Interviewer: The target is an SGNH hydrolase-type esterase domain-containing protein from unclassified Candidatus Peregrinibacteria.

Target sequence: MEPITYMPIGDSYTIGTGVTPEESWPVLLTEDLRKQGIPIALGYNPAVNGWTVGAAIEGELPYMELEHPTFSTLLIGANDVYRGIGTSLFRNRLRRLMDDMLKVLQNKNRLLVITIPNFAVAPSIANPDFIPKIEEYNGIIRDEAIKRGLTVLDLFGPTTAFAPEDYAEDGLHFSPIGHRKLETIIGPVAKELVAK

Starting minibinder: DDDDDDEPFTEEQIQEIIREKAPKLQRYLREMGSTADAEEVIREVLETGKGVVLPTKDPKRPFAIFYRRDDKALKAKRRNEDGYSNTVEEL

All structures and binding effects here are predictions from computer models, not measurements.

The first candidate is K50W. What does the binder's lysine touch, and how does tryptophan fare?

Designer: K50, in a loop, lies against target L61 and forms salt bridges with E65 and D100, close to the like-charged R96. The predicted effect is strongly negative. The binder has no reliable placement, probably because tryptophan adds bulk and cannot pair with those acids.

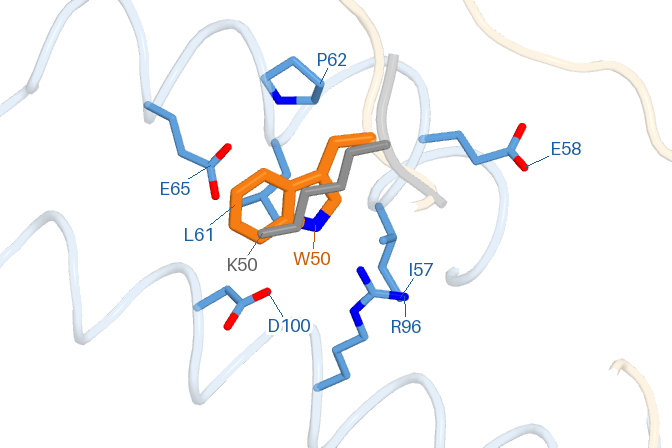
K50W overlaid on the earlier pose near target L61, E65, R96 and D100, with the old side chain gray, the new one orange and target residues blue. Each close-up shows one of several predicted models, with close polar atoms joined by dashes; the discussion ignores those that don't recur across predictions.

Interviewer: What about I65L, on the binder's second strand?

Designer: I65 rests against target G59, P62 and Y63. The predicted effect is positive, making this the incumbent. Leucine keeps G59 and Y63 but leaves P62, while binder F63 gains target Y44 and Y63. Moving the side chain's branch point may let the strand settle better.

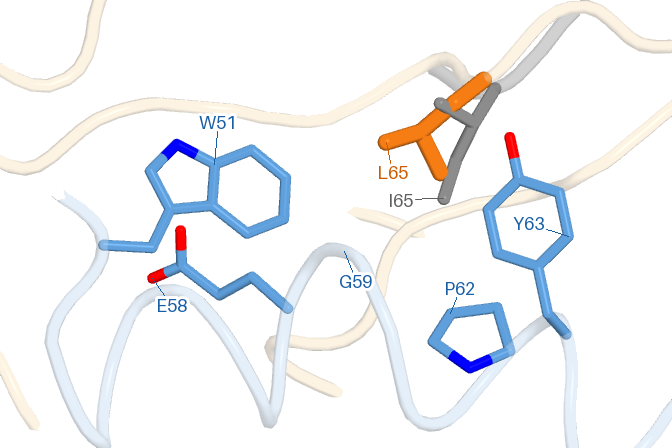
I65L beside target G59, P62 and Y63.

Interviewer: And D2E, in the binder's acidic tail?

Designer: D2 only grazes target R93. The predicted effect is neutral, so the incumbent stays. Glutamate brushes target R83, L89 and R93, while binder L65 loses target Y63. Either acid seems to suit this basic neighbourhood.

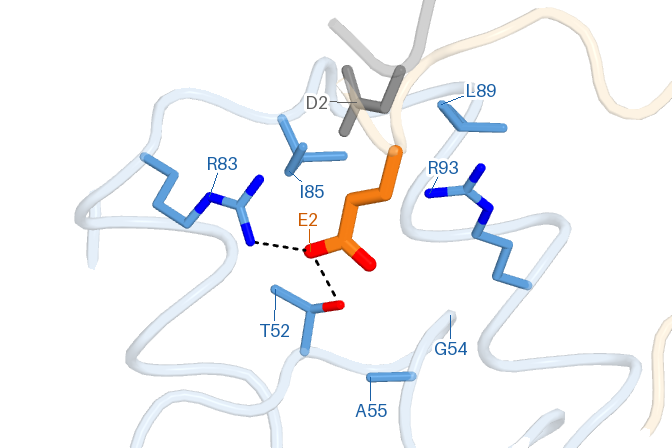
D2E with target R83, L89 and R93.

Interviewer: How does D70F do?

Designer: Binder D70, in a loop, makes a salt bridge with target R83. Here the predicted effect is large and negative. Phenylalanine finds no lasting partner, and the binder moves: its P62 and F66 gain contacts, but its F63 loses target Y44, Y63 and L66. Removing the charge pair may unsettle this arrangement.

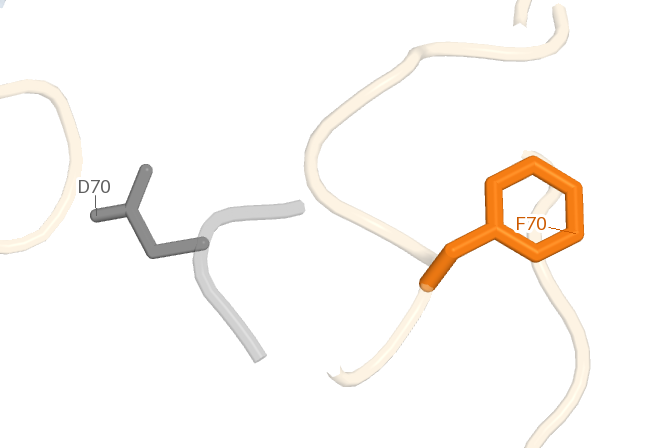
D70F with the old binder overlaid on the new pose, and no target residue near enough to draw.

Interviewer: Suppose K50F comes with V53A?

Designer: Binder K50 pairs with target E65 and D100, and V53, on the first strand, covers target P62, Y63 and L66. Together their predicted effect is heavily negative, with no dependable docking. Lost charge and reduced hydrophobic cover could both matter, though the failure resembles that of K50W alone.

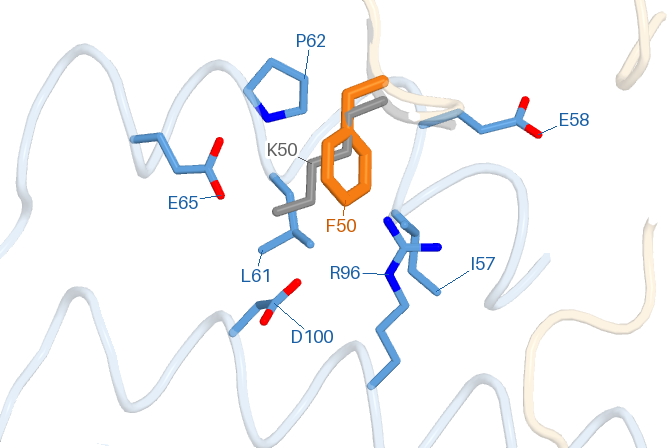
K50F overlaid on the earlier pose near target L61, E65 and D100.

Interviewer: What happens with F63R, D70Q and Y84M?

Designer: Binder F63 meets target Y44, Y63 and L66, D70 pairs with target R83, and Y84, in a loop, touches target I15. The predicted effect is sharply negative, and the binding position becomes uncertain. Putting charge on a hydrophobic patch while neutralising an acid may be costly, but no single substitution can be blamed.

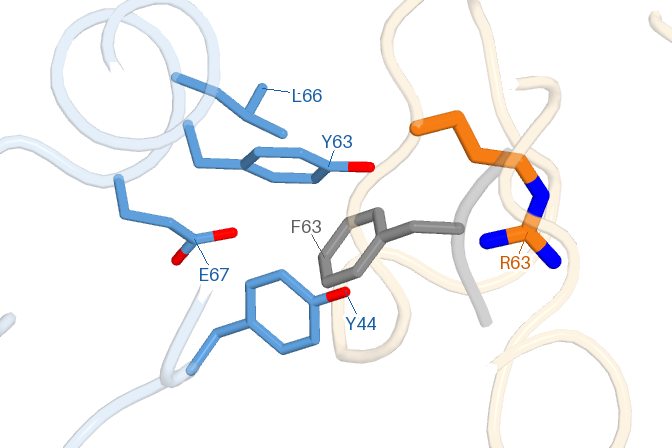
F63R among target Y44, Y63, L66 and E67.

Interviewer: And L65E with Y84F?

Designer: Binder L65 sits against target G59 and Y63, and Y84 against target I15. This pair has a large negative predicted effect, and no convincing complex emerges. Burying a carboxylate near target E58 is a plausible cause, although losing the tyrosine hydroxyl may contribute.

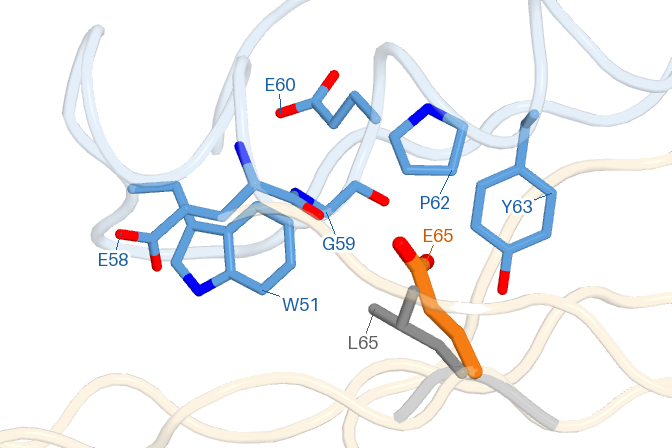
L65E overlaid on the earlier pose near target E58, G59 and Y63.

Interviewer: What does D2L do?

Designer: Binder D2 has just that glancing contact with target R93. The predicted effect is strongly negative, leaving the binder without a settled position. So faint a contact hardly explains this. Since glutamate is tolerated, the tail's negative charge may be what matters.

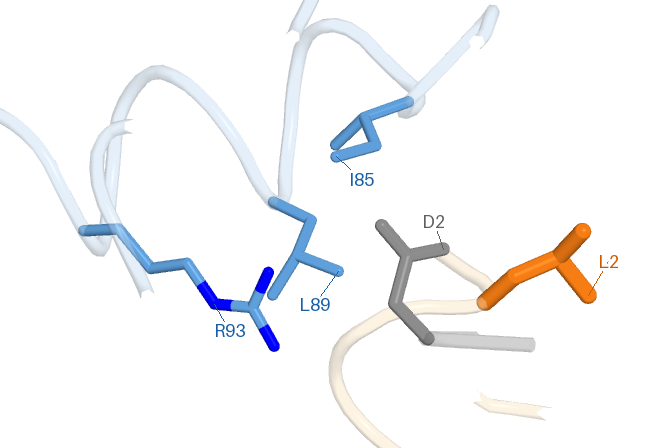
D2L overlaid on the earlier pose near target I85, L89 and R93.

Interviewer: How about Y84L alone?

Designer: Binder Y84 leans on target I15. The predicted effect is negative. Leucine touches target P21 instead; binder L65 regains target P62, but binder F63 loses target Y44. Tyrosine may fit this edge better, though the methionine and phenylalanine candidates carry other substitutions and cannot confirm that.

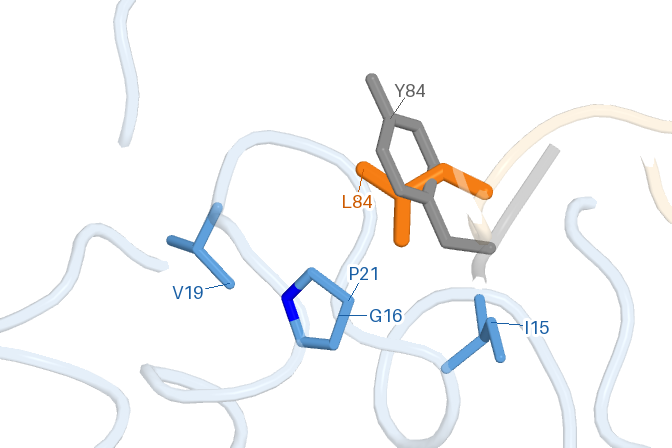
Y84L near target I15 and P21.

Interviewer: And L65M?

Designer: Binder L65 contacts target G59 and Y63. For this candidate the predicted effect is negative. Methionine keeps both, while binder D6 loses its salt bridge to target R93. The local contacts offer no explanation, but leucine's compact shape may fit better than either isoleucine or a flexible chain.

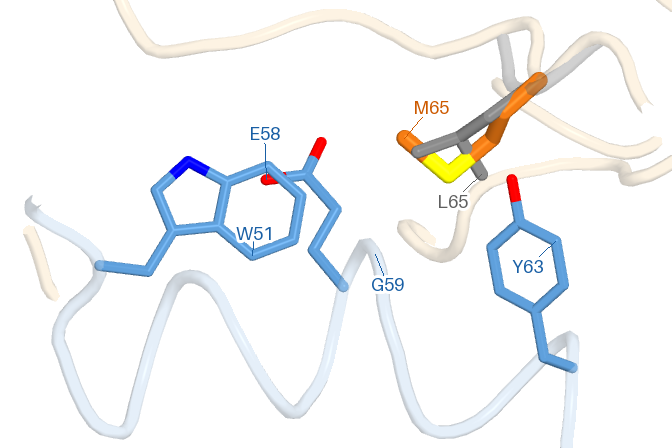
L65M beside target G59 and Y63.

Interviewer: What comes of G49K?

Designer: Binder G49, in the loop after the second helix, skims target I57 and E58. The predicted effect is markedly negative, and the docking becomes unreliable. The turn may need glycine's backbone freedom, and lysine also brings positive charge near target R96.

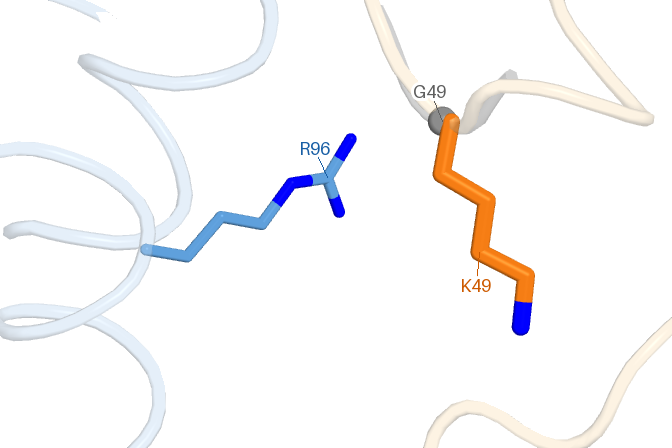
G49K near target R96.

Interviewer: Take F63Q, Y67M and D82K together.

Designer: Binder F63 contacts target Y44, Y63 and L66, Y67 lies against target W51, and D82 lightly touches target P21. Their combined predicted effect is large and negative, with no trustworthy arrangement. Removing aromatic rings from the strand could weaken its packing, but the charge reversal cannot be separated from that.

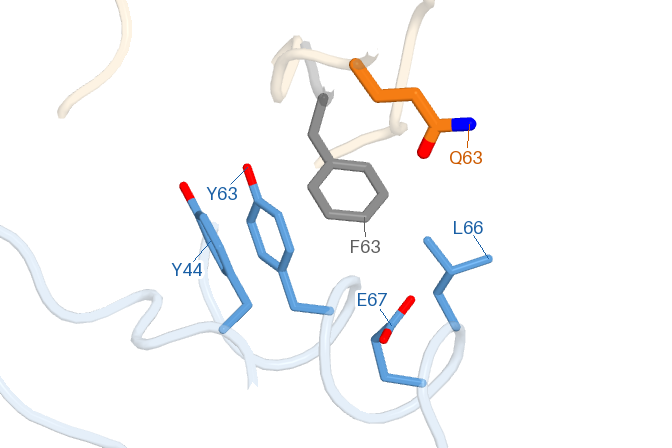
F63Q overlaid on the earlier pose near target Y44, Y63 and L66.

Interviewer: What about Y67P with R79K?

Designer: Binder Y67 touches target W51. R79, on the third strand, rests on target Y44 and hydrogen-bonds to the backbone of N45 and A47. The predicted effect is severely negative, and no clear binding mode remains. Proline may disrupt the strand, and lysine may not reproduce arginine's hydrogen bonds; either could be responsible.

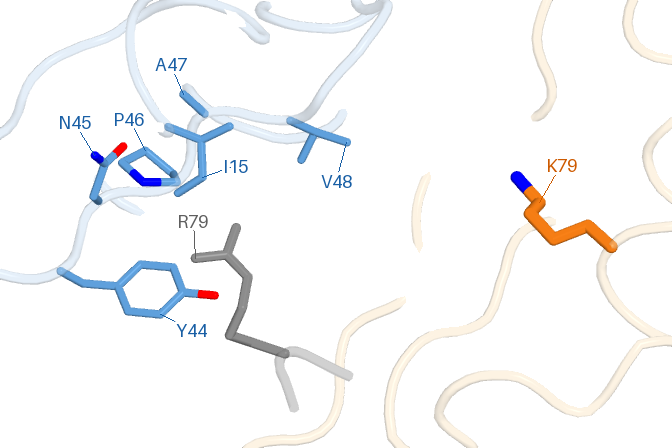
R79K overlaid on the earlier pose near target Y44, N45 and A47.

Interviewer: And F66L with K77L?

Designer: Binder F66, on the second strand, has no consistent partner, while K77, on the third, lies against target V48 and W51. The predicted effect is positive, and both substitutions join the incumbent. The binder repositions, with its L66 meeting target W51 and E58 and its L77 keeping W51. Binder R68 gains a salt bridge to target E58, and binder F63 loses its contacts. Hydrophobic cover around W51 probably helps, though neither leucine can be credited alone.

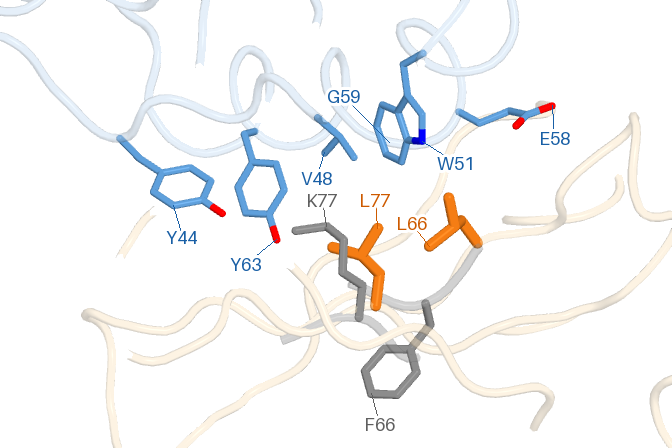
F66L and K77L around target V48, W51 and E58.

Interviewer: How do D4E, E44Q and V53I fare?

Designer: Binder D4, in the tail, and E44, in the second helix, make no persistent contact; V53 covers target P62, Y63 and L66. The set has a positive predicted effect and is carried into the incumbent. E4 reaches target L89, Q44 stays clear, and I53 keeps valine's partners. Binder L66 gains target G59, and binder R68 gains target A55. Against that, binder D70 loses target R83, binder Y84 loses target I15, and binder R69 nears the like-charged target R93. Fuller packing may outweigh those costs, but individual contributions are unresolved.

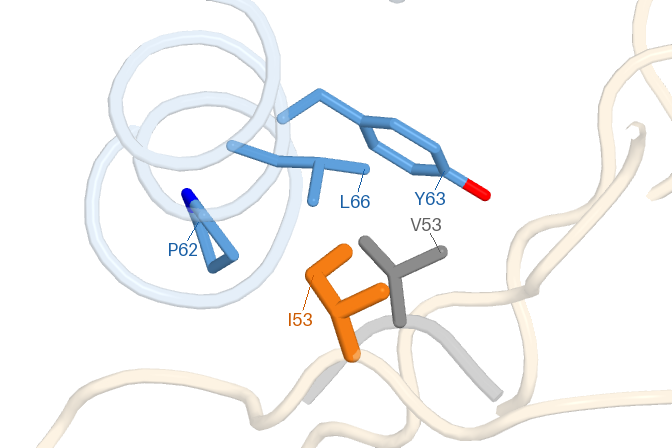
V53I against target P62, Y63 and L66.

Interviewer: And D1N, I53M and L66E?

Designer: Binder D1 makes a backbone hydrogen bond with target S88, I53 covers target P62, Y63 and L66, and the binder's own L66 touches target W51, E58 and G59. The predicted effect is strongly negative, with no credible placement. Glutamate beside target E58 is a likely problem, though the less acidic tail and flexible methionine may also count.

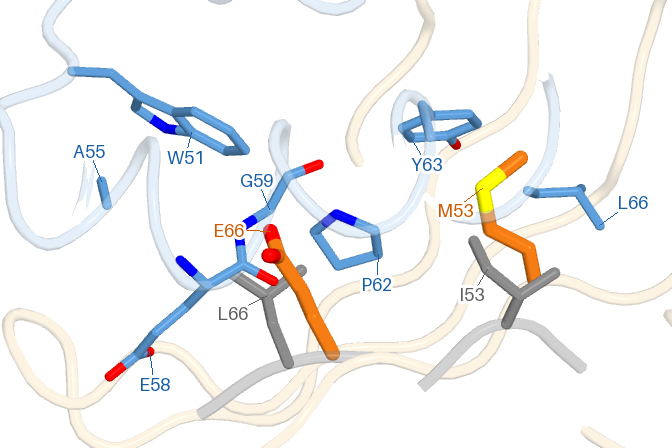
I53M and L66E near target W51, E58, P62, Y63 and L66.

Interviewer: Which design comes out best overall?

Designer: The one carrying D4E, E44Q, V53I, I65L, F66L and K77L. Its predicted effect relative to the start is large and positive, and its interface is modelled with confidence.

Final sequence: DDDEDDEPFTEEQIQEIIREKAPKLQRYLREMGSTADAEEVIRQVLETGKGVILPTKDPKRPFALLYRRDDKALKALRRNEDGYSNTVEEL

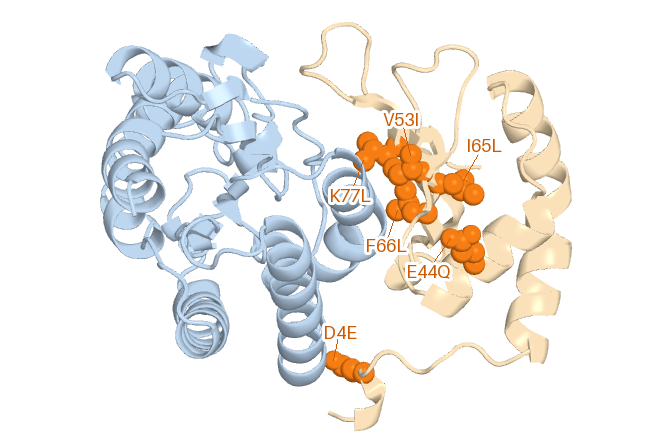
The final complex, with the target pale blue, the binder pale orange and side chains that differ from the start as orange spheres.

Interviewer: So what does this target want from a binder?

Designer: The predictions favor a hydrophobic centre with matched charges around it. In the final model, binder I53 covers target P62, Y63 and L66, while binder L66 and L77 flank target W51, and V88 meets target V48. Leucine is also preferred at binder position 65, although it has no listed contact in the final arrangement.

Around that centre, they favor positive side chains facing the target's acids: K50 with E65 and D100, R68 with E58, and R79 with E67. Acids suit the target's arginines, with binder D6 and D70 now pairing with R93, and D71 with R83. Binder T48, G51, A64 and R69 add backbone hydrogen bonds, and N86 bonds to the backbone of target N45 and A47. Glycine at binder position 49, tyrosine at 84 and an acid at 2 look worth keeping.

The predictions argue against replacing binder K50 or D70 with aromatic residues, or making position 2 hydrophobic. More tentatively, since those substitutions come in groups, they also disfavor acids at 65 or 66, polar residues at 63, and proline within the second strand.